The target is a bacterial histidine phosphatase family protein.

Target sequence: MKTIPHKIFLVAIFLASALTAQAQPTVYVVRHAEKLAKWYDDDTLDDFHPLNAEGEARAKKLADQFAPGAIAAIFSSRTTRALHTALPLSQKLNLPVEVAEACMDTTAIAAFYKNLAQRFKSGQAVVLVSHSNIIPYLLIKAGLAQSCFKEIGIKASSPGEWLLIEGYDNIWKIEKLFAPRKNCEGFARMKF

Starting minibinder sequence: MDEIEKKHYEKVIEISKKYGVNLRAFLFNLAVLEYREGKIKTLKELVEYAEKLIKENKAFFKQ

Predicted structure:
Amino acid sequence: MKTIPHKIFLVAIFLASALTAQAQPTVYVVRHAEKLAKWYDDDTLDDFHPLNAEGEARAKKLADQFAPGAIAAIFSSRTTRALHTALPLSQKLNLPVEVAEACMDTTAIAAFYKNLAQRFKSGQAVVLVSHSNIIPYLLIKAGLAQSCFKEIGIKASSPGEWLLIEGYDNIWKIEKLFAPRKNCEGFARMKF
Amino acid sequence: MDEIEKKHYEKVIEISKKYGVNLRAFLFNLAVLEYREGKIKTLKELVEYAEKLIKENKAFFKQ
Repeated sequence: MKTIPHKIFLVAIFLASALTAQAQPTVYVVRHAEKLAKWYDDDTLDDFHPLNAEGEARAKKLADQFAPGAIAAIFSSRTTRALHTALPLSQKLNLPVEVAEACMDTTAIAAFYKNLAQRFKSGQAVVLVSHSNIIPYLLIKAGLAQSCFKEIGIKASSPGEWLLIEGYDNIWKIEKLFAPRKNCEGFARMKF
Repeated sequence: MDEIEKKHYEKVIEISKKYGVNLRAFLFNLAVLEYREGKIKTLKELVEYAEKLIKENKAFFKQ
């Protein structure tokens, strides 16, 4: 006669319930640093402008915010200013920079976030280098409520207008990417 | 844009096509920045420095 102890059965039920929890990576979002105003002529090649000296110093400060092993991946838009911002971080962490359309195209964000949850586990974190007119939507698509916009630094000018952030010295943290949200839970804006 | 700057711009586009990815074109673009700052004086030095940056930053390219 084979008997299964109650403790083993209860542990199996508890472990199965824990295994159904969705992976919840942390996402850090940053705006590209200060770019050169002019490159070759005036501004006809906006995507090719590298950082200015202030922007280069800021990119190094960004790298200072993350210890080796703290970040599993670095994502950026394809623009020179965003890639240039990610370069010192990539060098410090010995990680590639992956170009992600979601860093410059709001329509790509939902699919990108689903892929992050498939690639990364709870306790892992990634960095996204993005743009002033994209970052609000990276936050909204992660569950940021409109009531949180002022605290988080999103400008809403009027109904129907796109949203912006300002400044180059903010890191936005999104904890547990797909967690249910109550108000501003799981969002932070940090200075660097 | 003067004739020298125009020639360097056309070279940036050519090099971007030669290496085939925006990440490589990005590193070449940084080498052009060093040229405009006067730290690199010739087109040969510019190309050599860009290729050095690409070689030294293999991690950047997810290789």

All structures and outcomes described here are computed predictions, and none comes from an experiment.

In the first round, what does Lys58Pro do in a loop near the binder's C-terminus?

Prediction: The design ranks far higher. The starting design has no reliable placement on the target, and the variant gains one, although Pro58 makes no consistent contact itself. Proline restricts the backbone, so it may hold the neighbouring loop residues in a useful shape. This variant becomes the parent sequence, on which further substitutions are made.

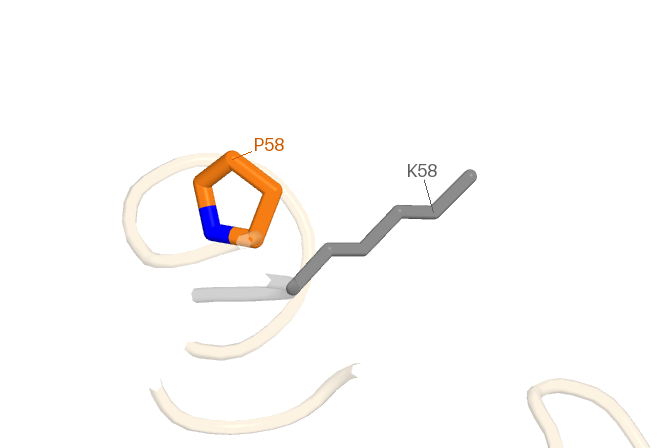
Lys58Pro, with no target residue near enough to draw; close-ups show the old side chain in gray, the new in orange and target residues in blue. Each close-up shows one of several predicted models, with close polar atoms joined by dashes; the description keeps to bonds found in a majority of the models.

What follows from Arg36Met, in the binder's second helix?

Prediction: Predicted binding is much weaker. Arg36 lies against the target's Trp39 and hydrogen-bonds to its backbone, whereas with methionine the binder's placement becomes uncertain. Methionine is also long and flexible, so the missing guanidinium group is the likely cause. The parent sequence stays.

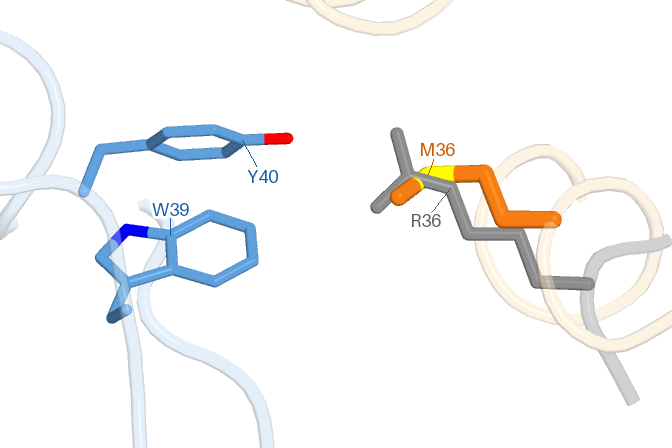
Arg36Met beside target Trp39 and Tyr40.

How does Phe60Ala, in the binder's terminal loop, fare?

Prediction: A large predicted loss. Phe60 rests on the target's Leu83, Leu87, Ser90 and Val97, a mostly hydrophobic patch that alanine only grazes. The binder's Gln63 gains a hydrogen bond to the backbone of target Val97, but that apparently cannot replace the ring. Phe60 is retained.

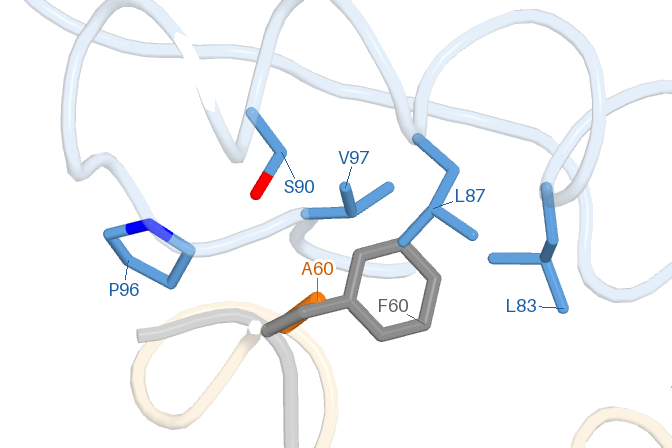
Phe60Ala with target Leu83, Leu87, Ser90, Pro96 and Val97.

And Asn29Tyr, in the second helix?

Prediction: It ranks far lower and is dropped. Asn29 hydrogen-bonds to the target's Trp39, Tyr40 and Thr80 and to the backbone of Phe48. Tyrosine merely brushes Trp39, and the binder's Leu30, Leu33 and Arg36 lose contacts too. A small amide seems to fit this polar network where a bulky ring cannot.

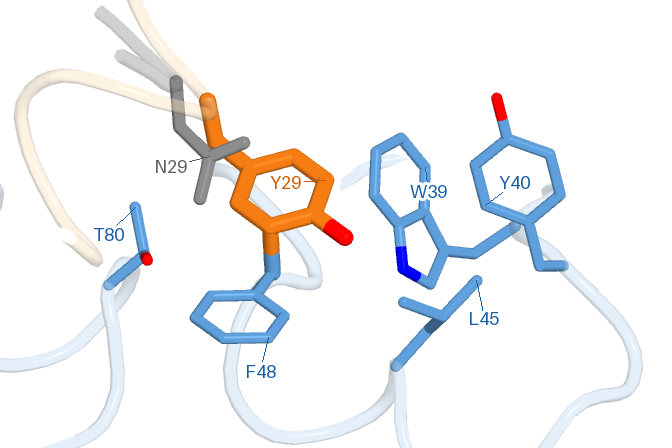
Asn29Tyr among target Trp39, Tyr40, Leu45, Phe48 and Thr80.

What happens with Val32Leu/Glu37Asp, both in that same helix?

Prediction: The ranking is essentially unchanged. Leu32 keeps valine's contact with the target's Trp39 and also reaches Tyr40. Asp37 no longer sits close to the like-charged target Glu56, as Glu37 does. Meanwhile the binder's Asn57 leaves target Gln91. The effects may be small or may cancel, and the parent sequence stands.

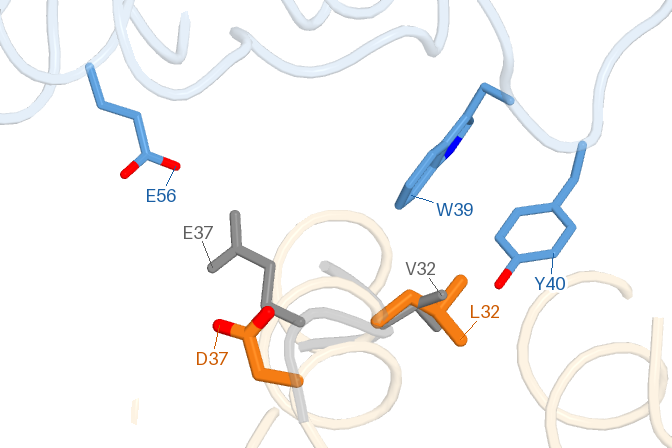
Val32Leu/Glu37Asp with target Trp39, Tyr40 and Glu56.

Back in the loop, where does Phe60Ile rank?

Prediction: Lower, though the drop is not large. Isoleucine touches the target's Val97 and forms a backbone-to-backbone hydrogen bond with it, but gives up the ring's contacts with Leu83, Leu87 and Ser90. Hydrophobicity alone seems insufficient without phenylalanine's reach. The substitution is not kept.

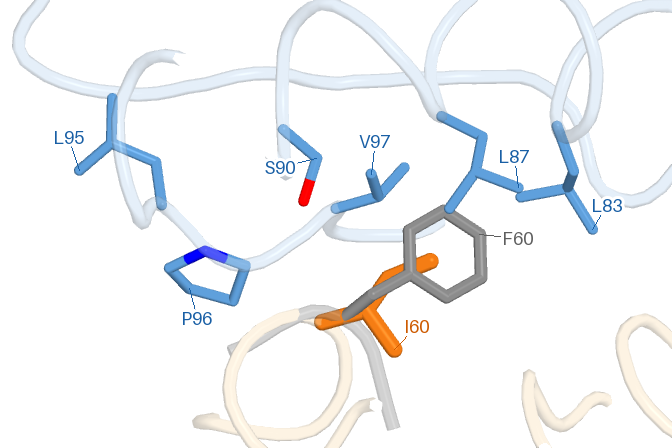
Phe60Ile with target Leu83, Leu87, Ser90 and Val97.

What about Phe26Val/Phe60Val, in the second helix and the loop?

Prediction: The pair is predicted to weaken binding greatly. Phe26 spans the target's Thr80, Leu83, His84 and Leu87, while Val26 reaches only Leu83. Val60 keeps just Leu87 and Ser90. The binder shifts, and its Asn29 loses hydrogen bonds to target Trp39 and Tyr40. Both valines cover less surface, but their shares of the loss cannot be separated. Both phenylalanines remain.

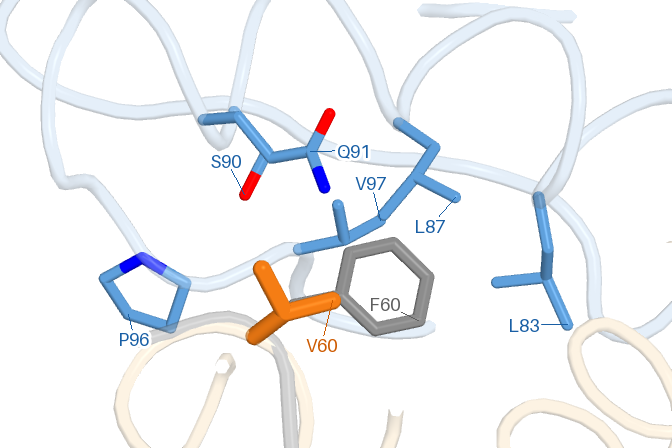
The Phe60Val half of the pair, with target Leu83, Leu87, Ser90 and Val97.

How does the design respond to Glu37Phe?

Prediction: It ranks much lower. The like-charge pairing with the target's Glu56 disappears, but phenylalanine finds no lasting partner, and the binder's Asn29 and Arg36 lose hydrogen bonds to the Trp39 and Tyr40 loop. The local contacts do not explain that wider disruption. Removing a repulsion is evidently no guarantee of a gain, and the parent sequence holds.

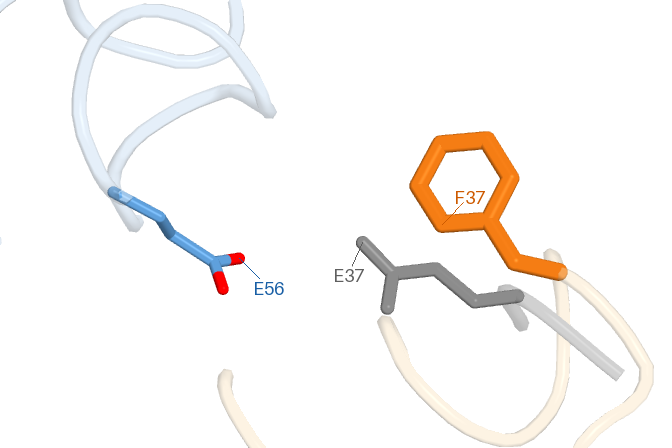
Glu37Phe near target Glu56.

What does Ala59Val bring to the terminal loop?

Prediction: A steep predicted loss. Valine touches the same target residues as alanine, Asn94, Leu95 and Pro96, while the binder's distant Arg36 loses its hydrogen bond to target Trp39. The contacts offer little explanation, though a branched side chain might disturb how the loop sits. Ala59 stays.

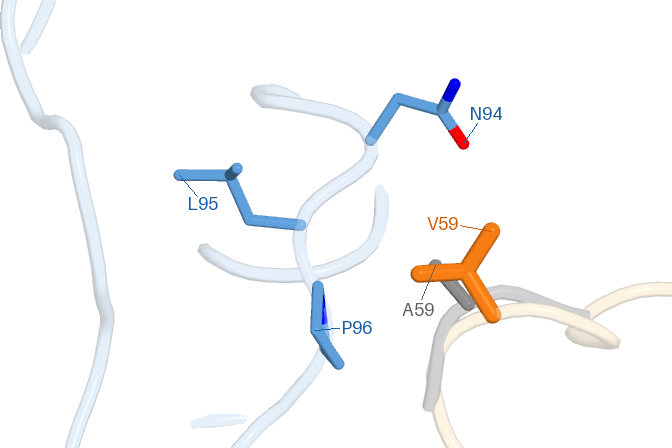
Ala59Val against target Asn94, Leu95 and Pro96.

Next comes Glu37Asp/Ala59Ser: what is its effect?

Prediction: Predicted binding is far weaker. Asp37 again has no regular partner, and Ser59 trades alanine's close fit against target Asn94, Leu95 and Pro96 for a hydrogen bond to Asn94. The binder's first helix gains contacts with target Tyr40 and Phe48, but its Asn57 leaves Leu87 and Gln91. Asp37 was tolerated in an earlier pair, which points toward serine without isolating it. Neither is adopted.

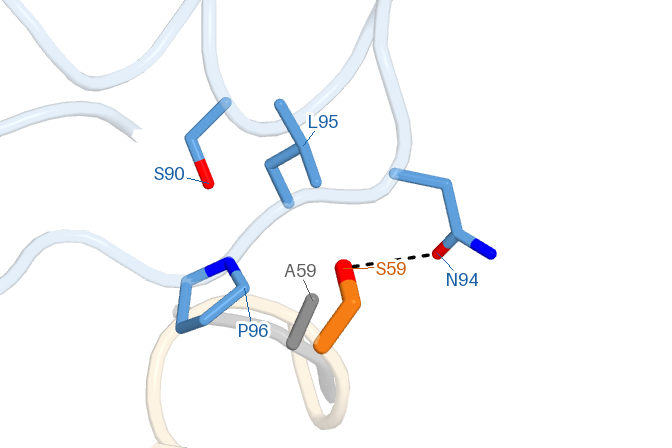
Ala59Ser with target Ser90, Asn94, Leu95 and Pro96.

Where does Phe28Leu, in the second helix, leave the design?

Prediction: It ranks far below the parent sequence and is set aside. Phe28 only skims the target's Tyr40, and leucine loses even that. The binder's Tyr9 and Ile13 gain contact with target Leu45, while its Asn29 stops resting against Phe48. So light a contact hardly explains the loss; the ring may help position the binder's own helices.

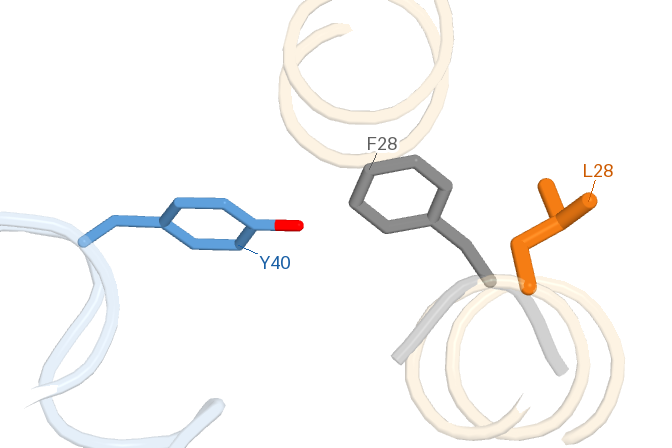
Phe28Leu near target Tyr40.

What is the result of Arg36Tyr?

Prediction: It is predicted to impair binding severely. Tyrosine loses arginine's hold on the target's Trp39 and only brushes target Leu36. The binder moves, and its Asn29 loses hydrogen bonds to Trp39 and Tyr40. As with methionine, a neutral side chain seems a poor stand-in for one that is long, charged and able to donate hydrogen bonds. Arg36 remains.

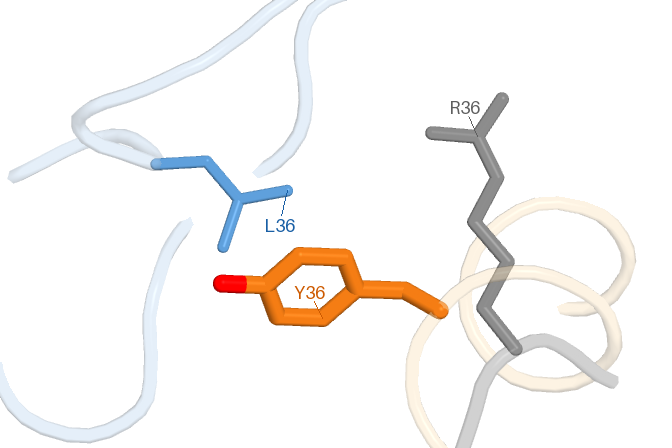
Arg36Tyr near target Leu36, with the old binder laid onto the new pose.

How does Val32Ala compare with the parent sequence?

Prediction: It ranks higher. Alanine still touches the target's Trp39, the binder's Glu5 now lies against and hydrogen-bonds to target Tyr40, and its Gln63 bonds to the backbone of target Val97. The gain comes despite lost hydrogen bonds from the binder's Asn29 to Tyr40 and from Arg36 to Trp39, so neither bond is indispensable. Alanine favors helices and may let the surfaces settle differently. This is the new parent sequence.

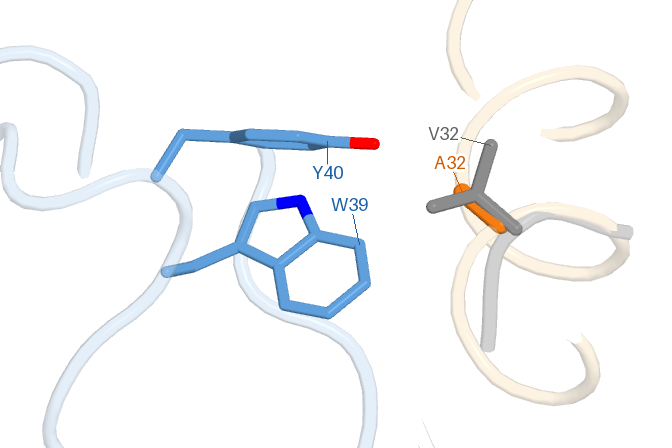
Val32Ala beside target Trp39 and Tyr40.

From there, what does Phe26His/Ala32Gly do?

Prediction: Predicted binding falls sharply. His26 keeps the target's Thr80 and Leu83 but loses His84 and Leu87, and Gly32 scarcely reaches Trp39. Histidine is smaller and more polar than phenylalanine, and glycine tends to loosen helices, so either could be responsible. The pair is discarded.

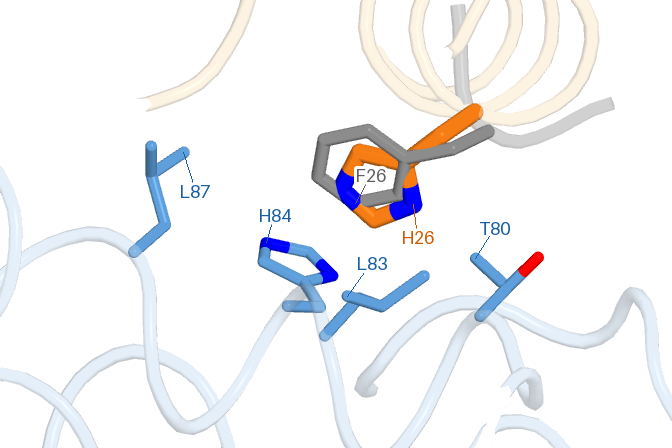
Phe26His with target Thr80, Leu83, His84 and Leu87.

What of Asn57His, in the terminal loop?

Prediction: There is no appreciable change. Histidine lies against the target's Leu87 and Gln91 just as asparagine does, suggesting room for either polar side chain. The parent sequence keeps Asn57.

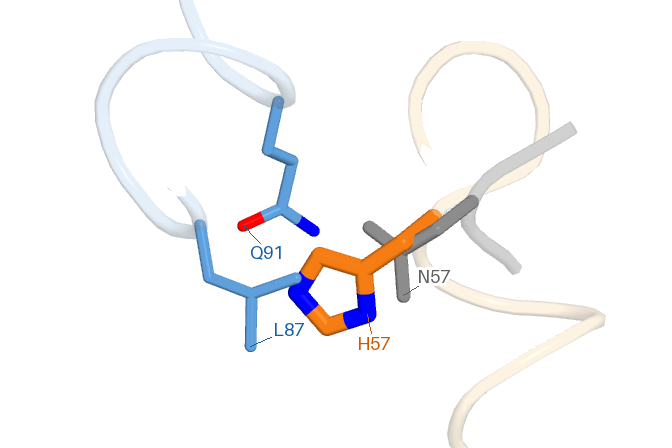
Asn57His beside target Leu87 and Gln91.

How does Glu5Arg/Leu30Met, with a substitution in each of the first two helices, turn out?

Prediction: It ranks about level. Arg5 still touches the target's Tyr40 but lacks glutamate's hydrogen bond, and Met30 takes over leucine's contact with target His84. Elsewhere, the binder's Arg36 leaves Tyr40 and bonds to the backbone of target Lys38. Gains and losses may balance, and the pair is not carried forward.

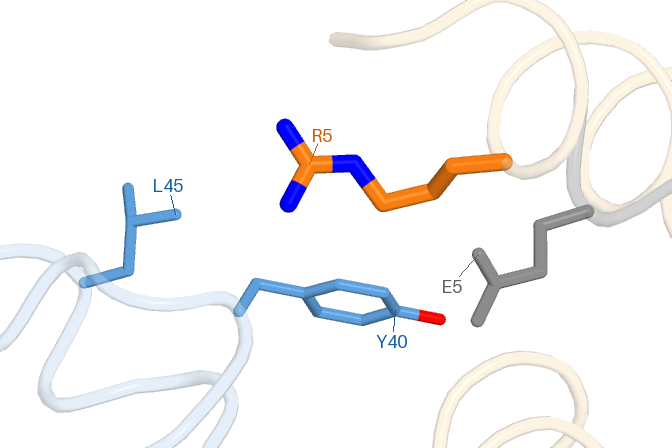
Glu5Arg near target Tyr40 and Leu45, with the old binder laid onto the new pose.

What comes of Arg24Asp/Glu37Lys, both in the second helix?

Prediction: The pair is predicted to strengthen binding. Position 24 has no persistent target contact before or after. Glu37 has none in the current parent sequence either, but Lys37 forms a salt bridge with the target's Glu56. The binder's Phe60 also gains a backbone hydrogen bond with target Val97, while its Asn29 loses the bond to Thr80. The salt bridge is a plausible cause, but Asp24 could help by stabilizing the start of the helix, and neither is tested alone. Both enter the parent sequence.

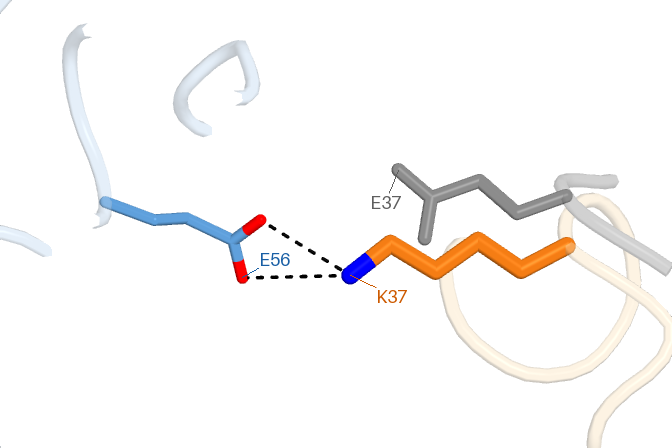
Glu37Lys with target Glu56.

And what does Phe60Tyr do?

Prediction: A large predicted loss. Tyrosine keeps contact with the target's Leu87, Ser90 and Val97 and hydrogen-bonds to the backbone of Leu83. However, the snug contact with Leu83 and the backbone bond with Val97 are gone. The added hydroxyl may displace the ring in a site suited to phenylalanine, so the parent sequence is unchanged.

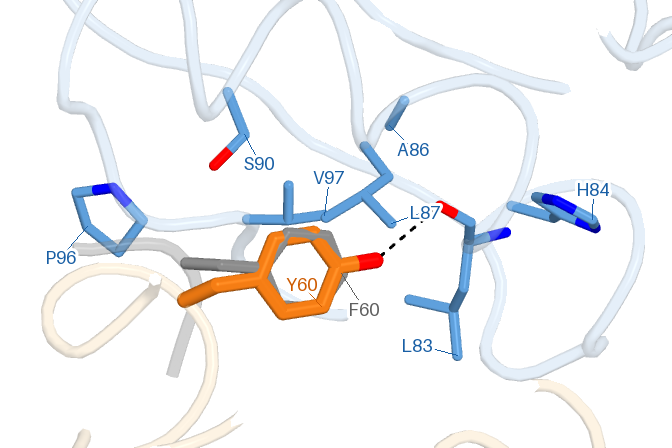
Phe60Tyr with target Leu83, Leu87, Ser90 and Val97.

The best design overall carries Arg24Asp/Val32Ala/Glu37Lys/Lys58Pro. It ranks far above the start, and its interface is predicted with confidence.

Final sequence: MDEIEKKHYEKVIEISKKYGVNLDAFLFNLAALEYRKGKIKTLKELVEYAEKLIKENPAFFKQ

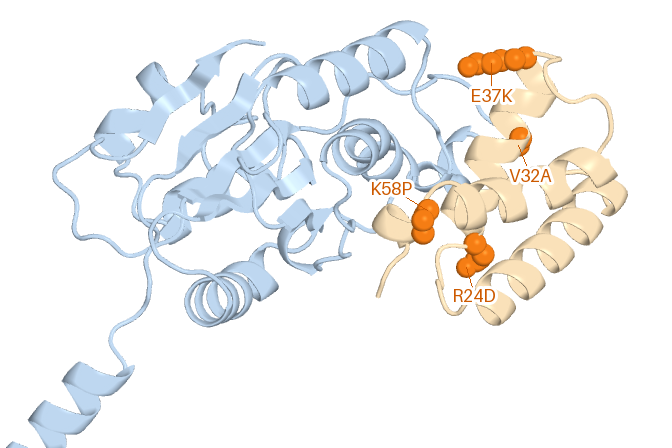
The final complex, with the target in pale blue, the binder in pale orange and side chains that differ from the start as orange spheres.

What, then, does this target want from a binder? The predictions favor phenylalanine at binder position 60, covering target Leu83, Leu87, Ser90 and Val97, and supported by Pro58 and a small Ala59 against target Asn94 and Leu95. Phe26, over target Thr80, Leu83 and His84, also appears worth keeping, though it is only ever changed in pairs.

Around the target's Trp39, Tyr40 and Phe48, they favor a compact hydrogen-bonding Asn29, a small Ala32, a long cationic Arg36 and an aromatic Phe28. Opposite target Glu56, they favor Lys37, introduced together with Asp24. Binder positions 5, 30 and 57 look more permissive.

The predictions argue against shrinking the aromatic side chains, adding a hydroxyl at position 60, enlarging position 29 or 59, putting phenylalanine at 37, or exchanging Arg36 for a neutral residue.